Reading a minibinder interface on a putative tick transposon protein

A tyrosine stands in a loop at one edge of this target's site, next to a greasy helical patch of leucine, alanine and methionine. The target is a putative tick transposon protein from Ixodidae, possibly a single domain of it, and the binder is a helical minibinder of 93 residues. All structures and binding effects here come from calculation, not experiment.

Target sequence: MTMFNEITKHYKLQRRVYSPPHHKLNRAQSVQWRQLQTKSYRNLALLHAMYPEIYATAQCKDCKARASLEHILWECQVLNHSNENAASTDSLRARWLAVLLSSVLDDQLWAIQRAEEAARRQDLLADT

Starting binder: SKNLSKSDRKKVVRNLDMIDEYLDRLINEDLSDDEREEVEDEIKDHLIMVLRIMGLSPKEGMKYLNIIMFMFGIGDDPEAFRRGLKAFDKYRQ

Structure prediction before any mutation:
């Protein structure tokens, strides 16, 4: 109760107002949306840090850089170079930050679909 | 200890103390947006270590990380986040 009230209060007043999952998202999509907002979406840097016996490296499968969430979503030149938009790293980052604040269904679907693809390219499947 | 060795409990306490220091910075210092993000990332890293030491499965560990980070909103209200961390005070005894 008290913790929920604190969260609701901060939705109204925060620099980082995170939109809830759109009601048309299914349960798995809603979970993934919350994971993106909290930077807990599956990535090798996180999984290696928590479970090094299972995830032996934090390195991106496509390059040598640390495969943080930010890396797989917009920093990796290999993952994002094939992007048809040819957008710069800064432009893609700005899009992601704006989308993560959005309540629009299509924005949330865009984020979830791109995160699923990025994780799949790192051999991190959604059905865990 | 309830679930941890004496050594592991000390490691948990060390990480929680680091989180408290970073929370004090969020509360008391006039940090830029970049500095604030950097401090929040450090808090996340220490929390990751606490969850790892607790020995949770990957599914459970990721679930708790998401809940804690989302429900407490560390970038929005550091005092509320600190109150939520009281759940770990049992390791300080």
């Amino acid at each position: 109760m008290t913790m929920f009230n604190e969260i609701t209060k901060h939705y109204k007043l925060q620099r980082r107002v995170y939109s809830p999952p759109h009601h048309k998202l299914n349960r798995a999509q809603s979970v993934q949306w919350r994971q993106l907002q909290t930077k807990s979406y599956r990535n090798l840097a996180l999984l290696h840090a928590m479970y090094p016996e299972i995830y032996a490296t934090a390195q991106c499968k496509d390059c040598k850089a640390r495969a943080s969430l930010e890396h797989i979503l917009w920093e990796c030149q290999v993952l994002n170079h094939s992007n048809e938009n040819a957008a710069s790293t800064d432009s893609l980052r700005a899009r992601w930050l704006a989308v993560l604040l959005s309540s629009v269904l299509d924005d949330q679907l865009w984020a979830i679909q791109r995160a699923e693809e990025a994780a799949r390219r790192q051999d991190l499947l959604a059905d865990t | 200890s309830k679930n941890l060795s004496k050594s592991d409990r000390k490691k948990v306490v060390r990480n929680l103390d680091m989180i408290d220091e970073y929370l004090d910075r969020l509360i008391n210092e006039d940090l830029s947006d970049d500095e604030r993000e950097e401090v929040e990332d450090e808090i996340k890293d220490h929390l990751i270590m606490v969850l790892r030491i607790m020995g949770l499965s990957p599914k459970e560990g990721m679930k708790y990380l998401n809940i804690i980070m989302f429900m407490f909103g560390i970038g929005d209200d550091p005092e509320a986040f600190r109150r939520g961390l009281k759940a770990f005070d049992k390791y300080r005894q």

At the outset, the binder's second and third helices surround target Leu46, Leu47, Ala49 and Met50, and the loop between them hydrogen-bonds to that tyrosine, target Tyr51. Binder Glu37 and Asp41 form salt bridges with target Lys39. Every replacement is in the binder, and each variant is compared with the reference, the best design so far.

1. Ile48 rests against target Leu46, Ala49 and Met50, while Arg52 touches target Met50 and Pro52 and hydrogen-bonds to the Ala49 backbone. What does Ile48Pro + Arg52Leu do? Prediction: Computed binding goes down, and no reliable complex emerges. Proline may disrupt the second helix, and leucine cannot make arginine's side-chain hydrogen bond.

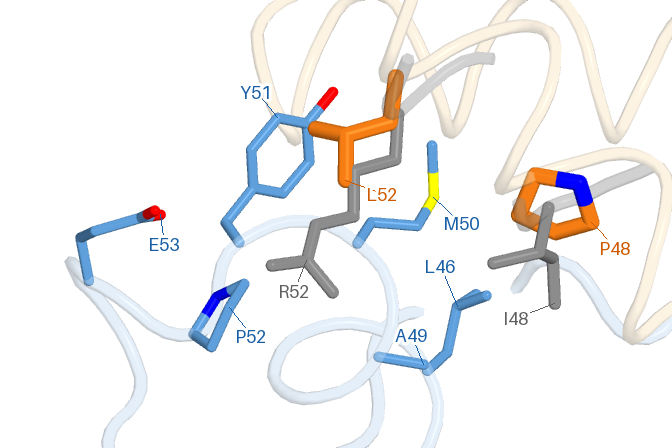
Ile48Pro + Arg52Leu laid onto the reference pose near target Leu46, Ala49, Met50 and Pro52, with old side chains gray, new ones orange and target residues blue. Dashes in these pictures mark polar contacts in a single prediction; the text counts only contacts that most of the models share.

2. Lys44, in the second helix, hydrogen-bonds to the backbone of target Lys39; Gly73, in the third, has no lasting contact. How does Lys44Met + Gly73Met fare? Prediction: It is strongly favored by the calculation and becomes the reference. The binder repositions, with Met44 against target Lys39 and Ser40, and Met73 against Thr38 and bonded through its backbone to Arg15. Binder Ile74 gains target Tyr18 and Thr38, while binder Asn66, Met69 and Phe70 lose Thr38. Added nonpolar contact and less positive charge beside target Lys39 could both contribute.

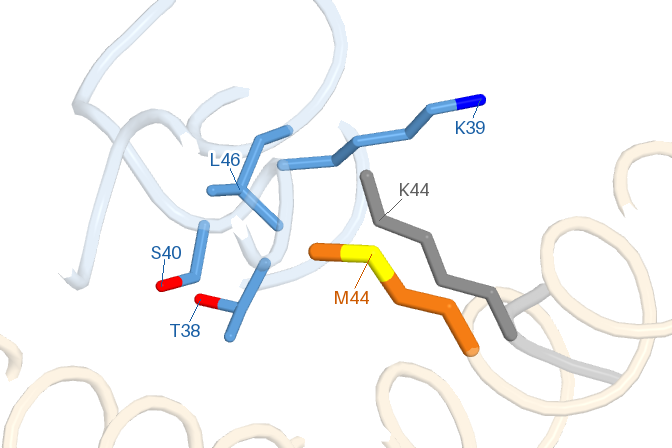
Lys44Met with target Thr38, Lys39, Ser40 and Leu46.

3. On the third helix, Phe70 touches target Arg34, and Ile74 touches Tyr18, Arg34 and Thr38. What follows from Phe70Glu + Ile74Ser? Prediction: Computed binding goes down sharply. Glu70 forms a salt bridge with target Arg34, but Ser74 holds no contact and the binder shifts. The new charge pair apparently cannot repay the lost nonpolar surface.

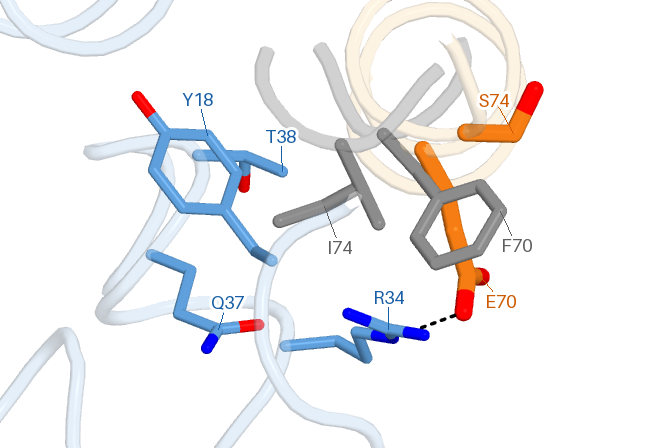
Phe70Glu + Ile74Ser with target Tyr18, Arg34, Gln37 and Thr38.

4. Met62, on the third helix, lies against target Leu46 and Leu47. What is the effect of Met62Asp? Prediction: This replacement is predicted to be highly deleterious, leaving no dependable binding geometry. A short, charged side chain would probably give up water beside these leucines with no polar partner in return.

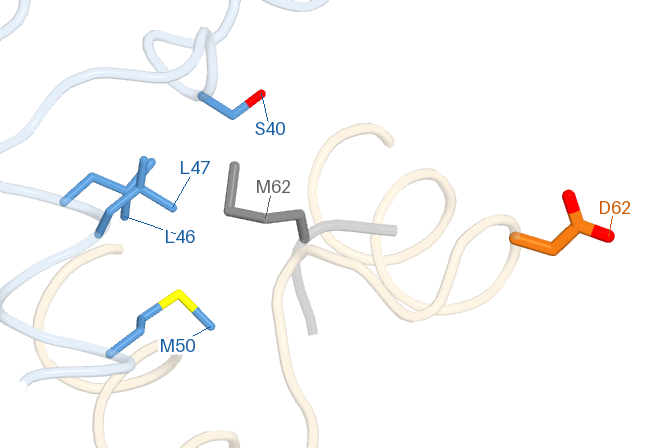
Met62Asp laid onto the reference pose, with target Leu46, Leu47 and Met50.

5. Leu56, in the loop, hydrogen-bonds through its backbone to target Tyr51, and Met62 covers the target's leucine pair. What about Leu56Phe + Met62Ser? Prediction: The calculation strongly disfavors the variant and cannot place it with confidence. Serine, like aspartate, is probably too short and polar for position 62, although the larger ring at 56 may also interfere.

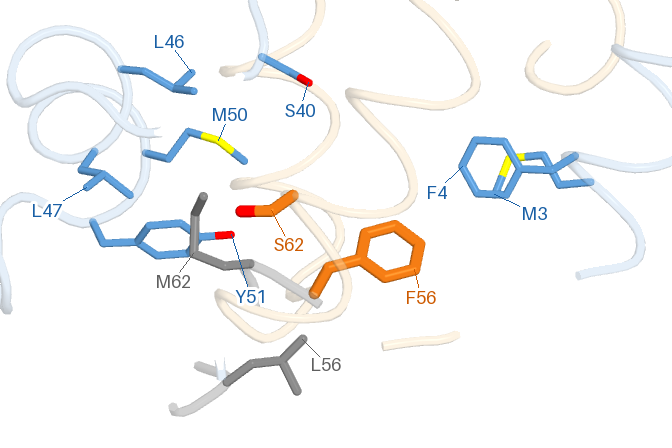
Leu56Phe + Met62Ser with target Leu46, Leu47, Met50 and Tyr51.

6. Arg52, on the second helix, reaches past target Met50 and Pro52 to bond with the Ala49 backbone. How does Arg52Trp compare? Prediction: Computed binding falls steeply, and the complex becomes uncertain. A broad, rigid ring seems a poor substitute for a flexible chain with a hydrogen-bonding tip.

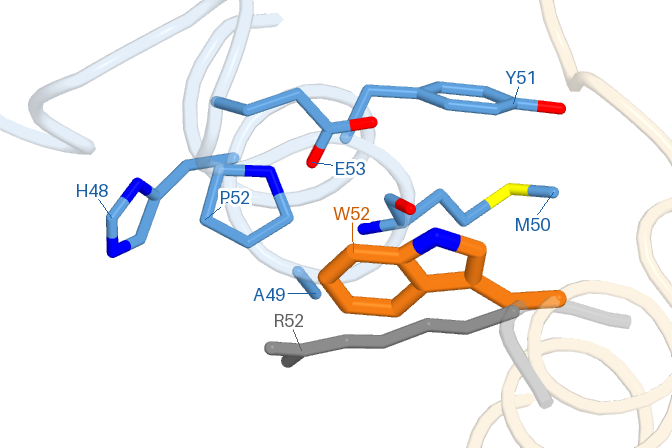
Arg52Trp laid onto the reference pose, with target Ala49, Met50, Tyr51 and Pro52.

7. Ile48 meets target Leu46, Ala49 and Met50; Ile74 meets Tyr18, Arg34 and Thr38. Where does Ile48Leu + Ile74Ala lead? Prediction: The pair is predicted to be strongly deleterious. Leu48 misses target Ala49, Ala74 keeps only Tyr18, and the displaced binder loses its hydrogen bonds from Arg52 and Met73, despite new ones elsewhere. Altered shape at 48 and reduced bulk at 74 are both plausible causes.

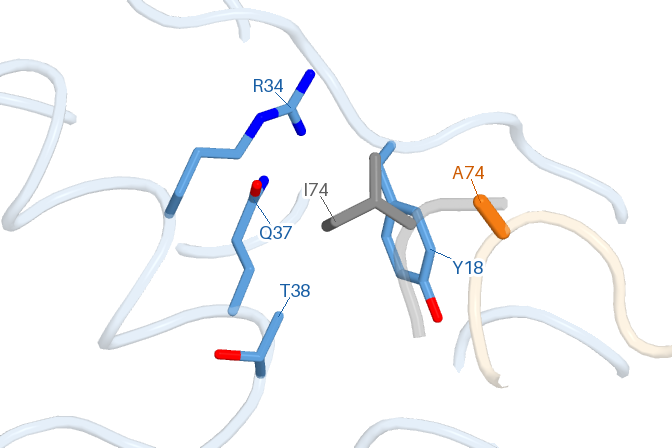
Ile74Ala with target Tyr18, Arg34, Gln37 and Thr38.

8. Glu79, on the fourth helix, has no persistent contact with the target. What happens with Glu79Ile? Prediction: Computed binding goes down. Ile79 finds no partner either, yet the binder moves and its Met73 loses the backbone bond to target Arg15. Direct contacts at 79 do not explain the result.

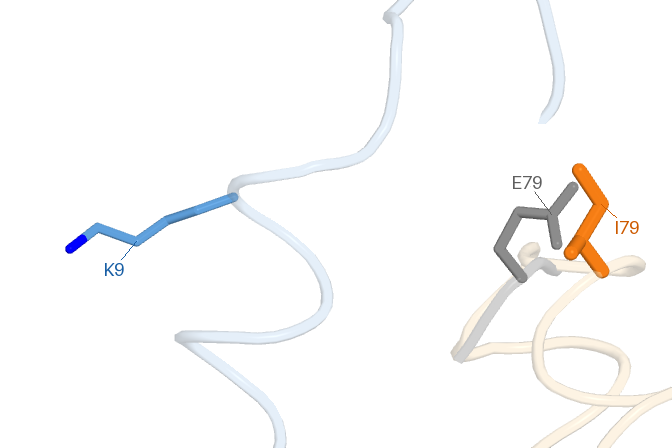
Glu79Ile with target Lys9.

9. Ile27, on the first helix, has no regular target partner, whereas Met73 touches target Thr38 and bonds through its backbone to Arg15. What comes of Ile27Glu + Met73Gln? Prediction: It is heavily disfavored by the calculation. Gln73 keeps Thr38 but loses Arg15, Glu27 engages nothing, and binder Ile74 slips off target Thr38. Position 73 may need a nonpolar chain, or the charge at 27 may unsettle the binder's fold.

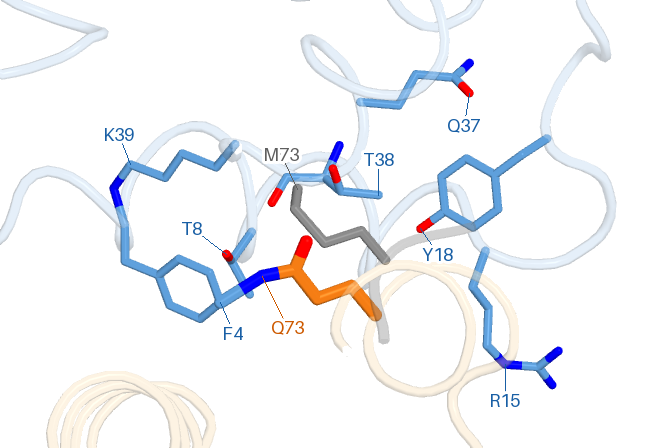
Met73Gln with target Arg15, Tyr18, Thr38 and Lys39.

10. On the third helix, Gly61 just grazes target Met50 and Tyr51, and Asn66 touches Gln35 and hydrogen-bonds to Ser40. What does Gly61Leu + Asn66Gly bring? Prediction: Computed binding drops a long way, with no trustworthy arrangement of the complex. Leucine may crowd a tight spot, while glycine removes a polar contact and may loosen the helix.

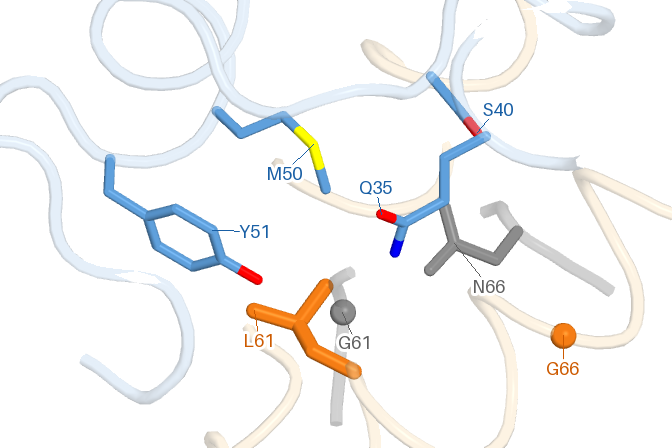
Gly61Leu + Asn66Gly laid onto the reference pose, with target Gln35, Ser40, Met50 and Tyr51.

11. Leu51, on the second helix, leans on target Met50, and Asn66 engages target Gln35 and Ser40. How does the calculation treat Leu51Thr + Asn66Asp? Prediction: It strongly disfavors the pair and settles on no convincing complex. Threonine offers less nonpolar surface, and aspartate exchanges a hydrogen-bond donor for a charge; either could be responsible.

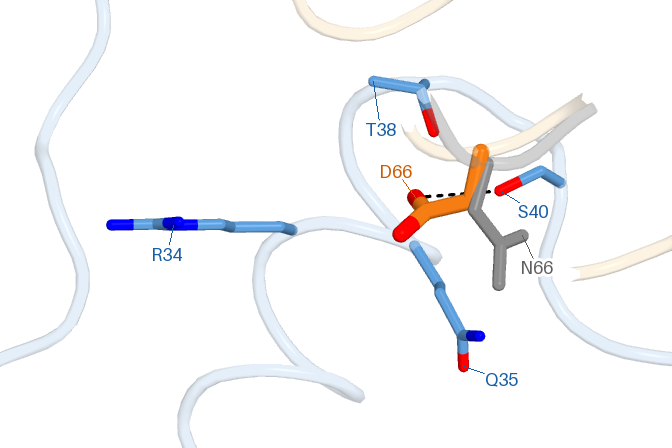
Asn66Asp with target Arg34, Gln35, Thr38 and Ser40.

12. Met44 lies along target Lys39 and Ser40, and Ser57, in the loop, bonds through its backbone to target Tyr51. What results from Met44Phe + Ser57Asn? Prediction: The change is predicted to be deleterious. Asn57 preserves the backbone bond, but Phe44 touches target Leu46 instead, and the salt bridge from binder Asp41 to target Lys39 disappears. The ring may fit less well than flexible methionine, though its effect is not isolated.

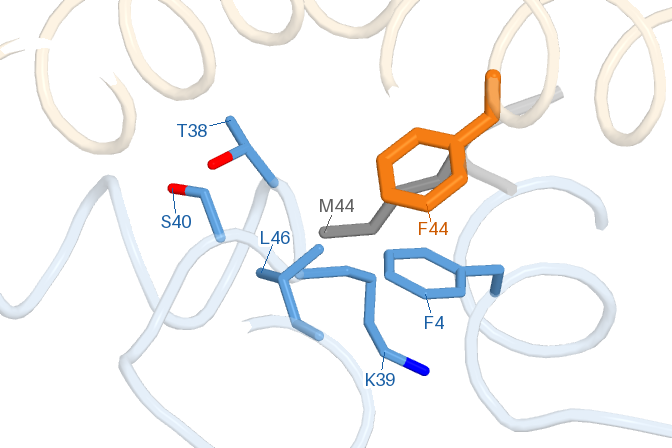
Met44Phe with target Thr38, Lys39, Ser40 and Leu46.

13. Ile48 spans target Leu46, Ala49 and Met50, and Phe72, on the third helix, makes a backbone hydrogen bond to target Arg15. What of Ile48Ala + Phe72Gly? Prediction: Computed binding goes down greatly. Ala48 reaches only Met50 and Gly72 loses its contact, as the binder slides into a different position. Alanine probably underfills the patch, and glycine may weaken the helix facing Arg15.

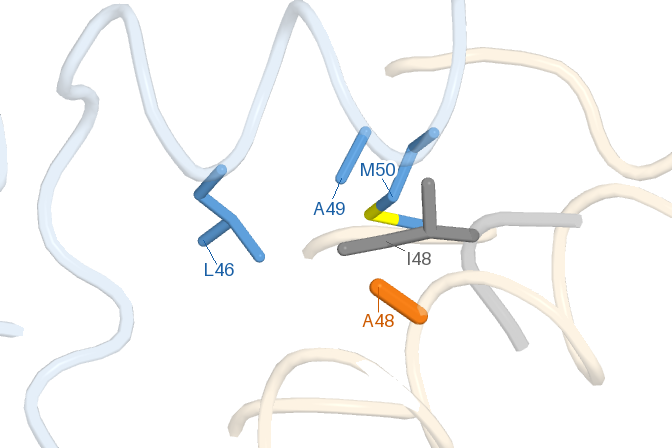
Ile48Ala with target Leu46, Ala49 and Met50.

14. Arg36, on the second helix, bonds to the backbone of target Gln14 and lies against the like-charged Arg15. Arg52 contacts target Ala49, Met50 and Pro52. What does Arg36Trp + Arg52Met yield? Prediction: The variant is disfavored by the calculation. Trp36 lies against target Tyr11 and Arg15, Met52 keeps only Met50, and the hydrogen bonds of both arginines are gone. Relieving charge repulsion apparently does not cover those losses.

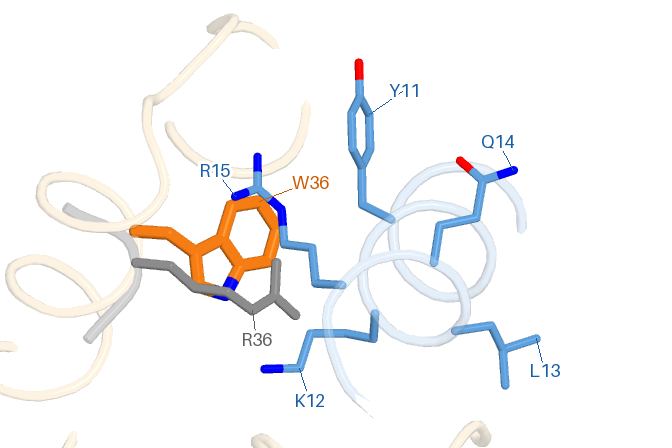
Arg36Trp with target Tyr11, Gln14 and Arg15.

15. Ile48 sits on the target's Leu46, Ala49 and Met50, and Pro58, opening the third helix, rests against target Tyr51 and Ile54. How does Ile48Leu + Pro58Ser turn out? Prediction: It is predicted to be very deleterious, and no well-defined complex remains. Serine lacks proline's rigidity and nonpolar ring, and leucine may again suit 48 poorly; their shares cannot be separated.

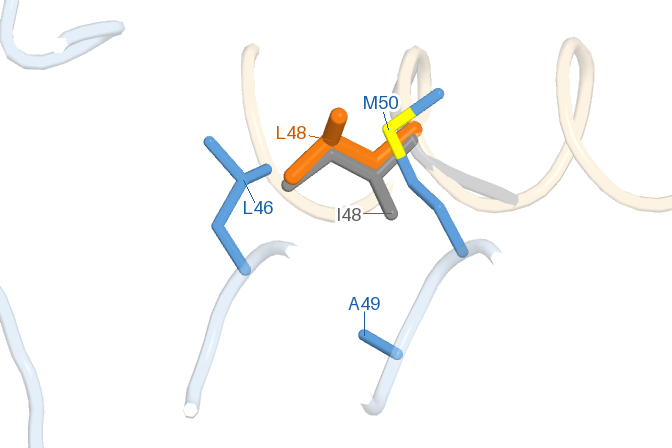
Ile48Leu laid onto the reference pose, with target Leu46, Ala49 and Met50.

16. Ile48 contacts target Leu46, Ala49 and Met50, while Ile68, on the third helix, has no stable target contact. What follows from Ile48Val + Ile68Leu? Prediction: Computed binding goes up substantially, making this the reference. Val48 keeps isoleucine's partners and Leu68 gains none. Binder Met44 adds target Leu46, binder Met69 regains target Thr38, and binder Glu37 forms a salt bridge with target Arg93. Valine shares isoleucine's branching next to the backbone, which proline, leucine and alanine lack, so that shape may suit the patch. Leu68 could equally be helping from within the binder.

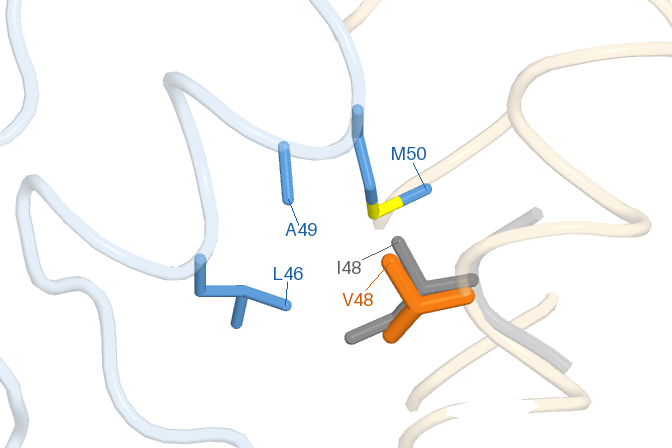
Ile48Val with target Leu46, Ala49 and Met50.

17. Glu38, on the second helix, makes no sustained contact with the target. What does Glu38Lys do? Prediction: The charge reversal is predicted to be beneficial, and the variant becomes the reference. Lys38 also stays clear of the target, but binder Ile27, Glu29 and Arg36 gain contacts with target Ile7, His10 and Tyr11, respectively. Binder Glu37 loses target Arg93, and binder Met73 loses target Tyr18. The effect is presumably indirect, and the contacts do not reveal its cause.

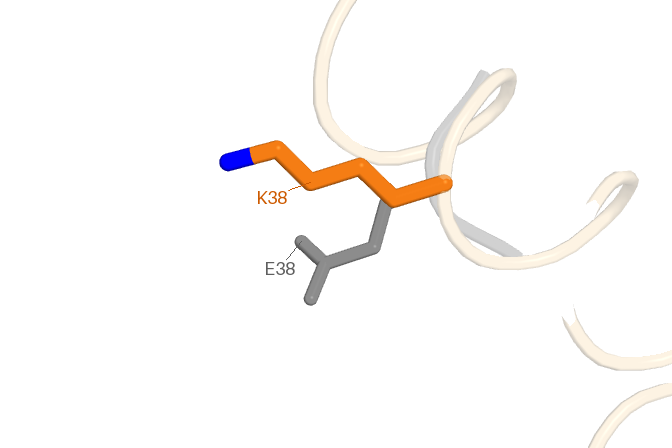
Glu38Lys, with no target residue near enough to be drawn.

The best design overall carries Glu38Lys + Lys44Met + Ile48Val + Ile68Leu + Gly73Met. Its computed binding is far better than that of the start, and its interface is modelled with confidence.

Final binder: SKNLSKSDRKKVVRNLDMIDEYLDRLINEDLSDDEREKVEDEIMDHLVMVLRIMGLSPKEGMKYLNILMFMFMIGDDPEAFRRGLKAFDKYRQ

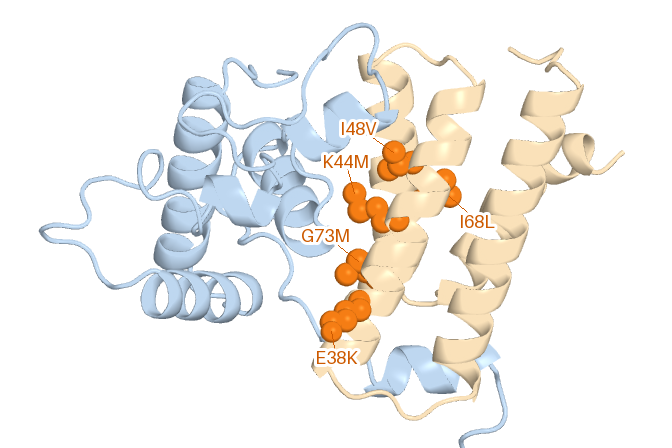
The final complex, with the target pale blue, the binder pale orange and side chains that differ from the start as orange spheres.

What does this target want? The predictions favor nonpolar cover for target Leu46, Leu47, Ala49 and Met50: valine at binder position 48, leucine at 51 and methionine at 62. Beside that patch they favor flexible Arg52, small Gly61, and Pro58 with its preceding loop against target Tyr51. Around target Lys39 and Ser40, the favored designs combine acidic Glu37 and Asp41 with Met44 and neutral, polar Asn66. Binder Phe70, Met73 and Ile74 supply nonpolar bulk for target Tyr18, Arg34 and Thr38, while the backbone from 72 to 75 bonds to target Arg15. Binder Leu26, Ile27, Arg36 and Pro78 extend the interface along the target helix bearing Ile7 and Tyr11.

Many of these preferences rest on paired replacements. The clearest predicted things to avoid are aspartate at binder position 62, tryptophan at 52 and isoleucine at 79; shrinking 74 and putting glycine in the third helix also accompany large computed losses. Positions without direct contact deserve attention too, since the predictions favor lysine at 38 even though it never settles against the target.